# Side-chain changes in a minibinder against a histidine phosphatase family protein

The target was a histidine phosphatase family protein from a Patescibacteria bacterium.

Target sequence: MSEITANTAHRFLIFRHGLATRNPNGYGEQILSAPLLDEGIPAIEKLGLFLAKSAGDFQYCSEILRCRQTAEIVTKITDKQFVFDARLNEYHQEPFPQFVERVDSFLVEAIEKADRFKQTRDATEEPVTIWICTHGAVIAALKHLLLEGSFSQENELDYTQPGELLEIWKKSLQLHIFN

Starting binder sequence: MARRDLTREEFERRAERYLERKGVPAAERPARVLEASFRFVVARGNGASLDRFGPVAKLLFPDLDR

Backbone model:
């Protein structure tokens, strides 16, 4: 785990894809292919309006369909394009150390790019703001990495729900709900 | 009456006993319980209803379901 993640001053707006299943068995065999449900779209539209009023210097998204569809809605509202990155894909049938390594690798790279951007832009008091569209386990991992510099297999996964946004800045958390 | 999902702690306790019953050596049980419990909480967070240990154990310990 990198101390770079625990010491960043950048602002993170991390949101979970919109509602994509009501099935009591979860996604099942459709974990990689389940699309957004129509009933989940209004929350994403409200989330997009929130993001349109926010700063947004970088935008990253999981490659999985439900995240791509969420990002498409946000792009239509904000006119900001997402970079798709497989390191943001949901935890699925992989060793835990490999999962943490890929999320940490993404976060370190994102912070380094934000650092370089901050050094080259005009002076301002505003933080660099980074949007991340991803999944429940990844949000939990990002939260612990940003707040504590590590994520353990024993950590609780109090998930941000579909269509919710977790704001992390200066070691503080704020949950935004759009229902 | 609607059932509630197992807690992570409840799952872990039942998983420990299940592994013992299936003959998994005591030294191997902690690592296997930890891996399974992480997969359990991820599945729960992804909307799976996990109110019964039996079906969940088959999913999370397929090598023991002979």
């Amino acid at each position: 785990m990198s101390e770079i993640t625990a010491n960043t001053a950048h602002r993170f707006l991390i949101f979970r894809h919109g509602l994509a299943t009501r099935n009591p068995n979860g996604y099942g065999e459709q974990i990689l292919s389940a699309p957004l449900l129509d009933e989940g779209i209004p929350a994403i539209e409200k989330l997009g309006l929130f993001l349109a009023k926010s700063a947004g210097d970088f935008q990253y998204c999981s490659e999985i369909l439900r995240c791509r569809q969420t990002a498409e809605i946000v792009t239509k509202i904000t006119d900001k394009q997402f970079v798709f990155d497989a390191r943001l894909n949901e935890y699925h049938q992989e060793p835990f150390p490999q999962f943490v390594e890929r999320v940490d690798s993404f976060l370190v790279e994102a912070i380094e790019k934000a650092d370089r951007f901050k050094q080259t832009r005009d002076a301002t008091e505003e933080p660099v703001t980074i949007w991340i569209c991803t999944h429940g386990a990844v949000i939990a991992a990002l939260k612990h990495l940003l707040l504590e510099g590590s994520f353990s297999q024993e950590n609780e996964l109090d998930y941000t729900q579909p269509g919710e946004l977790l704001e992390i800045w200066k070691k503080s958390l704020q949950l935004h709900i759009f229902n | 009456m609607a059932r509630r999902d197992l807690t992570r702690e409840e799952f872990e306790r039942r998983a420990e006993r299940y592994l013992e019953r299936k003959g998994v050596p005591a030294a191997e049980r902690p690592a296997r319980v930890l891996e399974a419990s992480f997969r359990f909480v991820v599945a729960r967070g992804n909307g799976a209803s996990l109110d019964r240990f039996g079906p969940v154990a088959k999913l999370l310990f397929p090598d023991l379901d002979r």

Every structure and binding outcome described here was predicted by computation, and none was measured.

## 1. Leu34 to Trp

Applied to the starting design, the first template, Leu34 to Trp was predicted to disfavor binding strongly. Leu34, in the binder's second helix, had rested against Gln153 and Glu154 of a target loop. With tryptophan, no reliable bound arrangement emerged, perhaps because the large indole ring could not fit beside that loop. The template was kept.

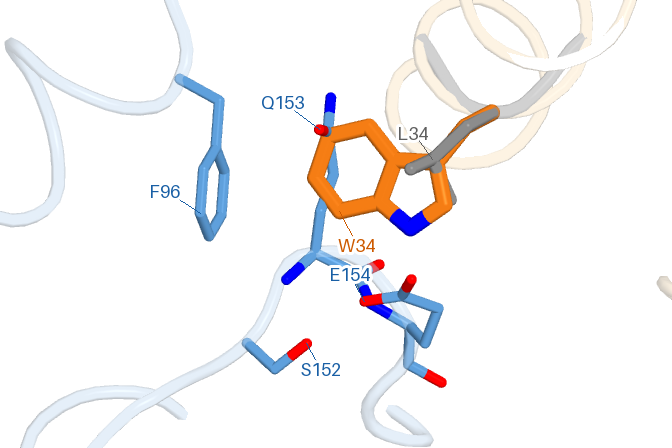
Leu34 (gray) to Trp (orange), overlaid on the template's pose, with target Phe96, Ser152, Gln153 and Glu154 in blue. Each close-up shows one of several predicted models, with close polar atoms joined by dashes; the text follows the consensus of the predictions, so the two can differ.

## 2. Asp5 to Pro

Relative to the template, Asp5 to Pro strengthened the predicted association. Neither residue made lasting contact with the target from this binder loop. Elsewhere, binder Ser49 exchanged its packing against target Pro24 for an additional hydrogen bond to that residue's backbone. Proline may have stiffened the loop, but the contacts offered no clear explanation. This variant became the template.

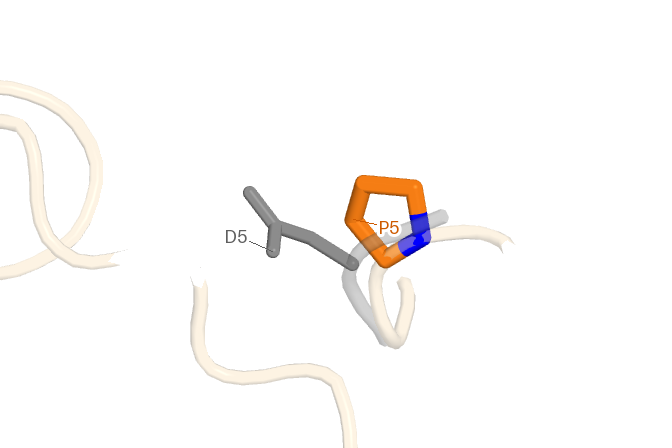
Asp5 to Pro, with no target residue near enough to be drawn.

## 3. Leu34 to His

The Leu34 to His variant probably bound much worse, according to the prediction. Histidine formed a hydrogen bond to target Glu154 but gave up leucine's packing against Gln153 and Glu154. As with tryptophan, a rigid ring seemed poorly suited to the available space. Leucine was retained.

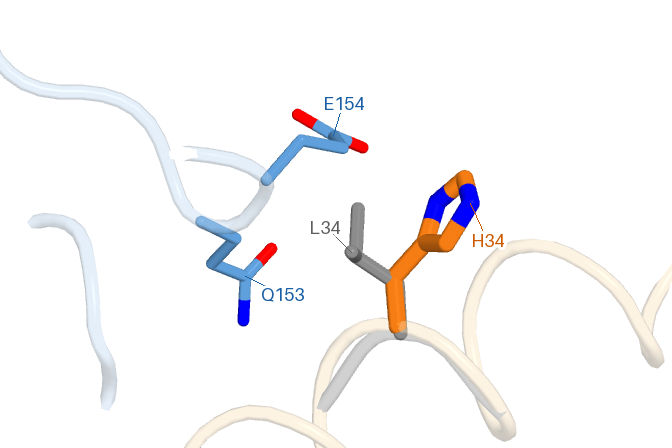
Leu34 to His, beside target Gln153 and Glu154.

## 4. Arg8 to Val and Phe38 to Met

With Arg8 changed to Val and Phe38 to Met, modelled binding was greatly diminished, and the binder could not be placed with confidence. Arg8, in the first helix, had hydrogen-bonded to the backbone of target Gln153 and Asn155 and leaned on Glu154. Phe38, in the second helix, had nestled among target Tyr91, Phe96, Phe151, Gln153 and Leu157. Valine has no side-chain hydrogen-bond donor and methionine no ring, but their effects could not be separated. Neither change was kept.

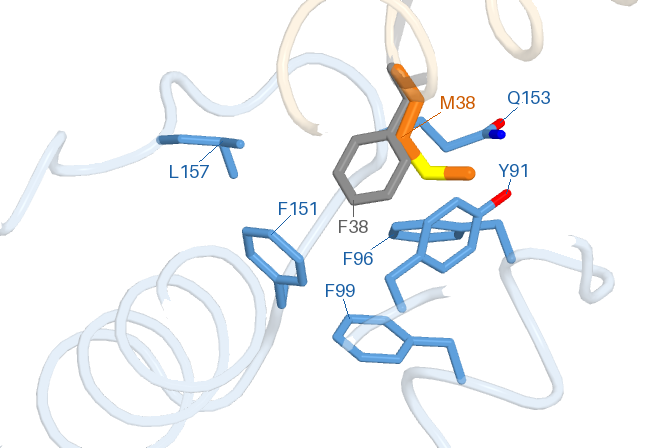
Phe38 to Met, overlaid on the template's pose among target Tyr91, Phe96, Phe99, Phe151, Gln153 and Leu157.

## 5. Leu34 to Ser

Leu34 to Ser was a predicted gain for binding. Where leucine had only packed against target Gln153 and Glu154, serine hydrogen-bonded to both. Since histidine had also bonded to Glu154, polarity alone was an unlikely explanation. Serine's small size plausibly let it meet these polar partners without crowding them. Ser34 entered the template.

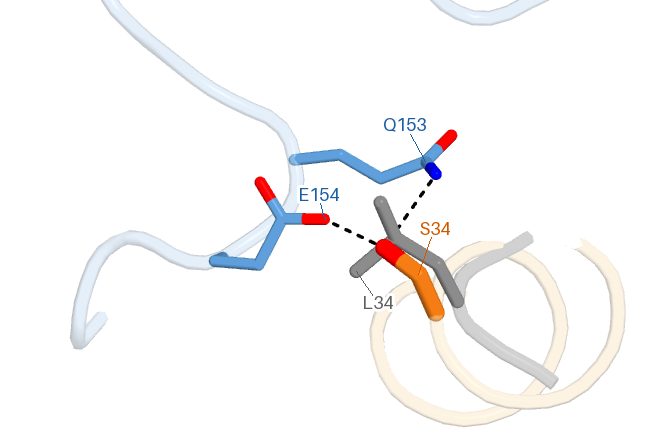
Leu34 to Ser, beside target Gln153 and Glu154.

## 6. Glu35 to Asp and Val41 to Arg

Applied together to the template, Glu35 to Asp and Val41 to Arg favored binding in the prediction. Both lay in the second helix. Glu35 had only grazed target Gln153, whereas the shorter aspartate hydrogen-bonded to it. Val41 had packed against target Leu157, whereas arginine reached the backbone of Gln153 and Asn155, whose carbonyl groups are natural partners for a guanidinium group.

Binder Arg8 relinquished those same backbone partners. It bonded instead to the backbone of target Glu154 and formed salt bridges with Glu154 and Glu156. The richer polar network may have accounted for the improvement, although neither change could be credited alone. Both were carried forward.

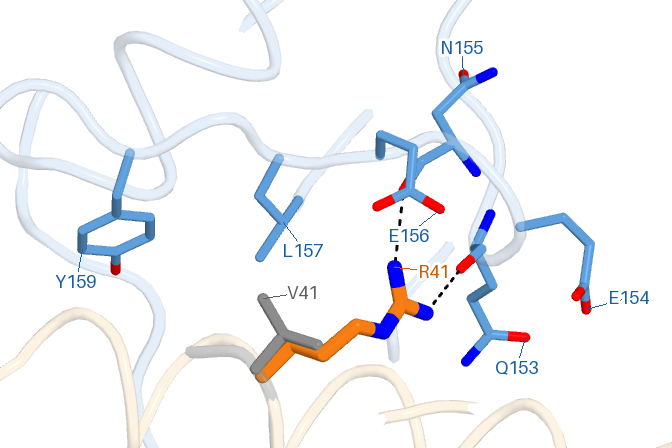
Val41 to Arg, with target Gln153 through Leu157 and Tyr159.

## 7. Arg8 to His

Relative to the template, Arg8 to His did not appreciably alter the computed association. The shorter, mostly uncharged histidine held no persistent target contact, so the salt bridges to Glu154 and Glu156 and the backbone bond to Glu154 disappeared. So did a close approach between the like charges of binder Glu12 and target Glu154. Relief of that repulsion may have offset the loss, or the salt bridges may have contributed little. The template kept Arg8.

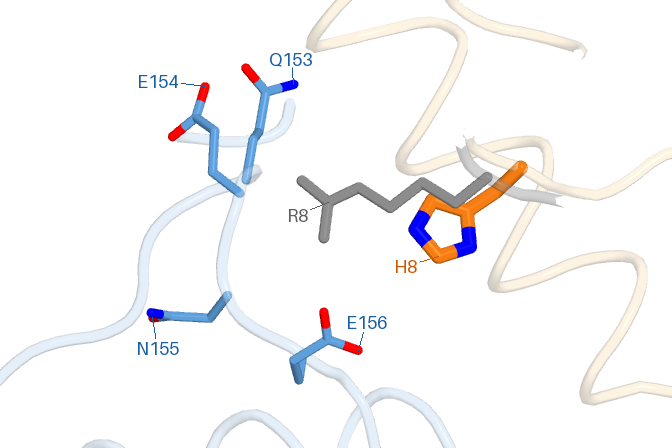
Arg8 to His, near target Gln153, Glu154, Asn155 and Glu156.

## 8. Ser34 to Gln and Gly47 to Val

The variant combining Ser34 to Gln with Gly47 to Val was expected to bind much worse. Glutamine packed against target Gln153 and Glu154 but hydrogen-bonded only to Glu154. In the loop after the second helix, Val47 brushed target Asn23, Pro24 and Gly26 as glycine had, and Asn25 as well. Nearby, binder Asn46 lost its hold on target Tyr159, and binder Ser49 lost a hydrogen bond to the Pro24 backbone.

Extra bulk at position 34 or the loss of glycine's backbone freedom could each have been responsible. Both changes were discarded.

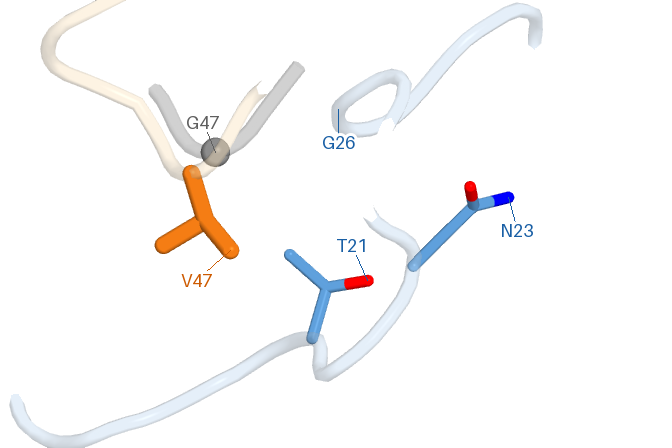
Gly47 to Val, near target Thr21, Asn23 and Gly26.

## 9. Phe38 to Ile

Phe38 to Ile sharply diminished predicted binding. In this template, phenylalanine occupied a largely hydrophobic pocket formed by target Tyr91, Phe96, Phe99, Phe151, Gln153 and Leu157. Isoleucine touched only Tyr91, Phe96 and Leu157. Hydrogen bonds from binder Asp35 to target Gln153 and from binder Asn46 to target Glu90 also vanished, along with the repulsive approach of Glu12 to target Glu154. The short, branched side chain apparently lacked the reach to seat the helix well. Phe38 stayed.

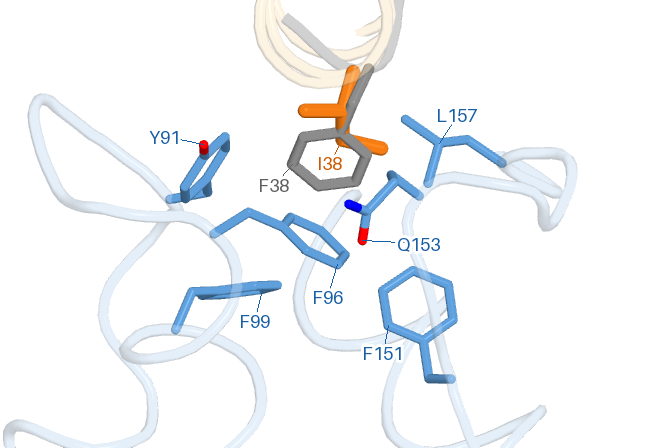
Phe38 to Ile, among target Tyr91, Phe96, Phe99, Phe151, Gln153 and Leu157.

## 10. Asn46 to Lys

Asn46 to Lys was a large loss for modelled binding. At the end of the second helix, asparagine had packed against target Tyr27 and Tyr159 and hydrogen-bonded to Glu90 and Tyr159. Lysine lay along Tyr27, Ile31 and Glu90 and bonded to the backbone of Tyr91. Despite its positive charge, it made no salt bridge with Glu90. The site appeared to prefer a compact amide linking Glu90 and Tyr159, and the template was unchanged.

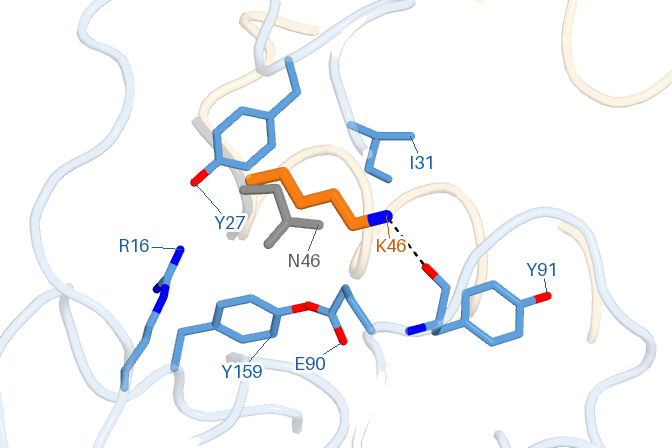
Asn46 to Lys, with target Arg16, Tyr27, Ile31, Glu90, Tyr91 and Tyr159.

## 11. Asp35 to Thr

Applied to the template, Asp35 to Thr was binding-neutral in the prediction. Threonine preserved the hydrogen bond to target Gln153. This suggested that a short polar side chain sufficed and that negative charge was dispensable. Asp35 remained in the template.

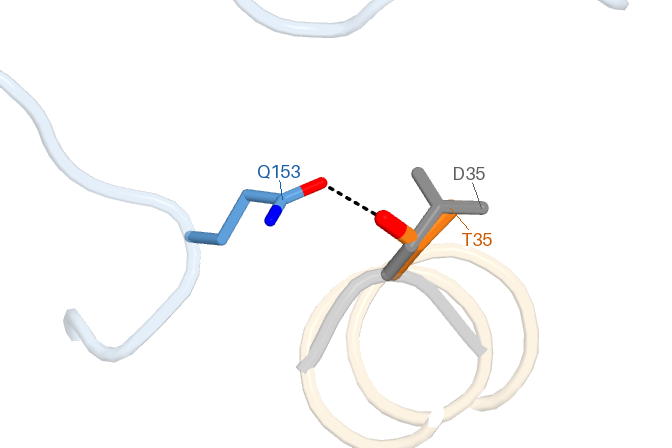
Asp35 to Thr, beside target Gln153.

## 12. Asn46 to Pro

Relative to the template, Asn46 to Pro greatly weakened the predicted association, leaving no dependable model of the complex. Proline could not reproduce asparagine's hydrogen bonds to target Glu90 and Tyr159. Its ring also removes the backbone NH and may have distorted the end of the helix. The change was set aside.

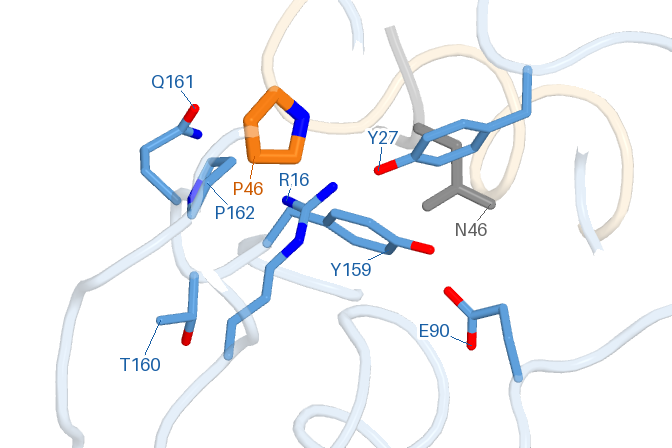
Asn46 to Pro, overlaid on the template's pose near target Arg16, Tyr27, Glu90 and Tyr159.

## 13. Phe38 to Arg

The Phe38 to Arg variant was computed to bind far worse, and its position on the target was uncertain. Arginine had ample length, but would have brought a charge into the pocket lined by target Phe96, Phe99, Phe151 and Leu157. Stripping water from that charge was probably too costly. Phenylalanine was retained.

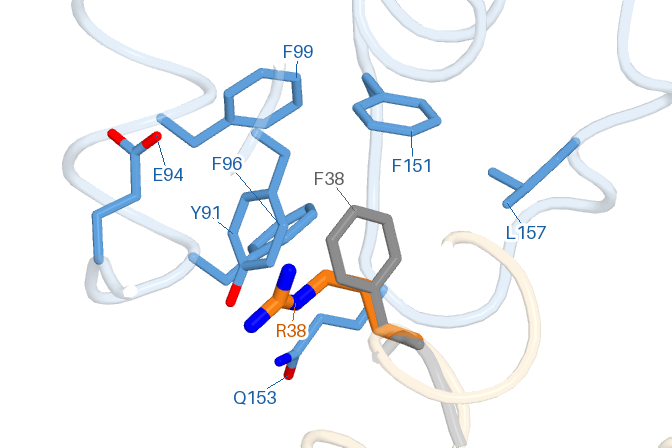
Phe38 to Arg, overlaid on the template's pose near target Tyr91, Glu94, Phe96, Phe99, Phe151 and Leu157.

## 14. Asn46 to Phe

With Asn46 changed to Phe, predicted binding was diminished. The ring packed against target Tyr27, Ile31 and Glu90, and the backbone of binder Arg41 gained a hydrogen bond to target Tyr159. However, asparagine's bonds to Glu90 and Tyr159 were gone. Aromatic packing may have compensated in part, since the setback was smaller than with lysine or proline. The template kept Asn46.

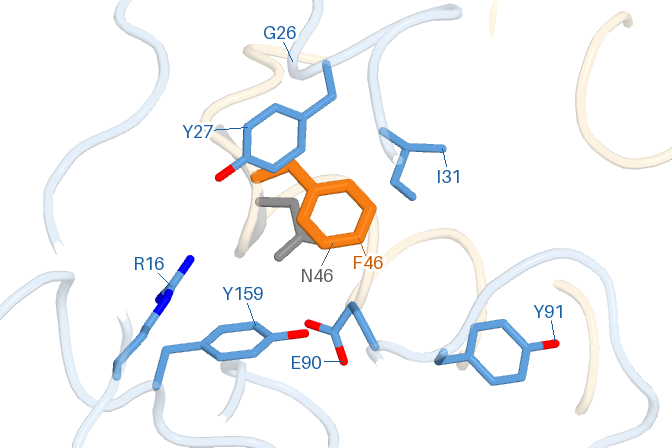
Asn46 to Phe, with target Arg16, Tyr27, Ile31, Glu90, Tyr91 and Tyr159.

## 15. Phe38 to Met

Phe38 to Met on its own was predicted to be binding-neutral. Methionine lost contact with target Tyr91 and Phe99 but still reached Phe96, Phe151, Gln153 and Leu157. Binder Ser34 now packed against Gln153 instead of hydrogen-bonding to it, and binder Glu12 no longer lay close to target Glu154. A long, flexible, nonpolar chain seemed able to stand in for the ring.

This cast suspicion on Arg8 to Val, or on the combination, in variant 4, although that variant had a different template. Phe38 was kept.

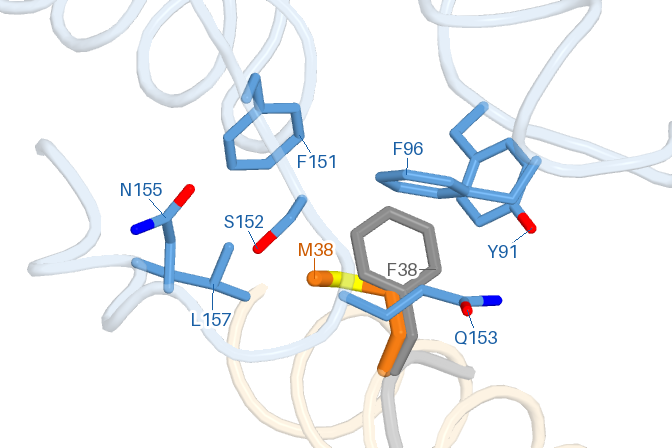
Phe38 to Met, with target Tyr91, Phe96, Phe151, Gln153 and Leu157.

## 16. Phe38 to Leu

Applied to the template, Phe38 to Leu strongly disfavored modelled binding. Leucine contacted target Tyr91, Phe96, Gln153 and Leu157, but missed Phe99 and Phe151. The backbone of binder Ser34 gained a hydrogen bond to Gln153, while binder Asp35 lost its bond to that residue and binder Asn46 lost its bonds to target Glu90 and Tyr159.

Phenylalanine and methionine both reached Phe151, whereas leucine and isoleucine did not. Reach and shape therefore appeared to matter in addition to hydrophobicity. The change was not adopted.

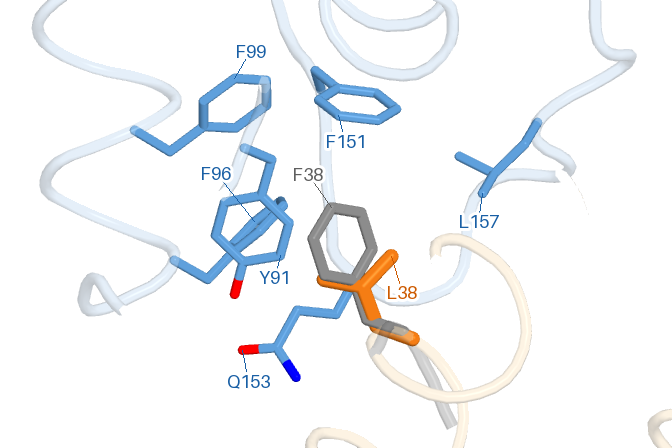
Phe38 to Leu, among target Tyr91, Phe96, Phe99, Phe151, Gln153 and Leu157.

## 17. Phe38 to Ser

Relative to the template, Phe38 to Ser severely weakened the computed association, and no convincing bound structure was obtained. A small hydroxyl-bearing side chain would presumably have left the target's hydrophobic pocket mostly empty, forfeiting the ring's extensive packing. The template was kept.

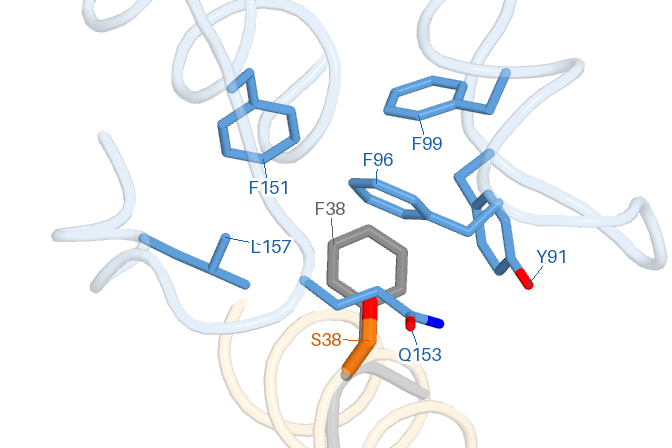
Phe38 to Ser, overlaid on the template's pose among target Tyr91, Phe96, Phe99, Phe151, Gln153 and Leu157.

## The resulting design

The best design overall was variant 6, which carried Asp5 to Pro, Leu34 to Ser, Glu35 to Asp and Val41 to Arg. It was predicted to bind far better than the starting design, and its interface was modelled with confidence.

Final binder sequence: MARRPLTREEFERRAERYLERKGVPAAERPARVSDASFRFRVARGNGASLDRFGPVAKLLFPDLDR

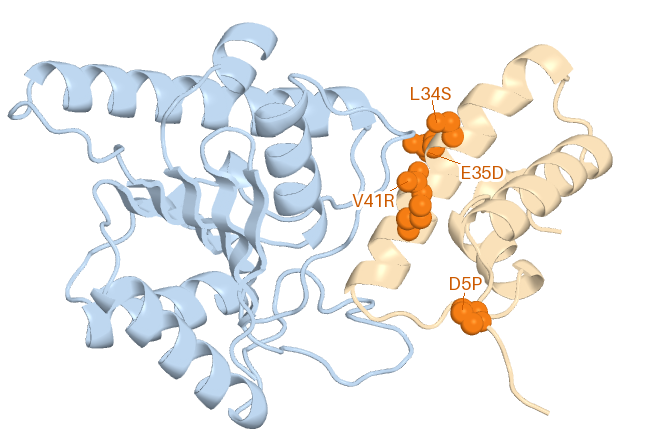
The final complex, with the target in pale blue, the binder in pale orange and the changed side chains as orange spheres.

## What the predictions favored against this target

The binder's second helix carried most of the interface. At position 38, the predictions favored a nonpolar side chain long enough to reach target Phe151 as well as Phe96 and Leu157. Phenylalanine and methionine served about equally, while branched aliphatic, small polar and charged replacements were strongly disfavored. At position 46 they favored asparagine, bonded to target Glu90 and Tyr159, over lysine, proline or phenylalanine.

Along the target loop from Gln153 to Glu156, the predictions favored well-fitted polar contacts: a small serine rather than a ring at binder position 34, and aspartate or threonine at 35. Arg41, bonded to the loop's backbone, was favored in combination with Asp35. Arg8 could give way to histidine despite its salt bridges, and Pro5 helped without any steady target contact.

The remaining contacts were never varied alone, so their importance was untested. Binder Arg39 met target Tyr91 and Glu94, Val42 met Tyr91 and Ala137, the Gly45 backbone met Arg16, and Ala48 and Ser49 met Asn25 and Pro24, respectively. The clearest things to avoid, by these predictions, were an underfilled or charged pocket at position 38, ring-sized bulk at 34, and loss of the amide at 46.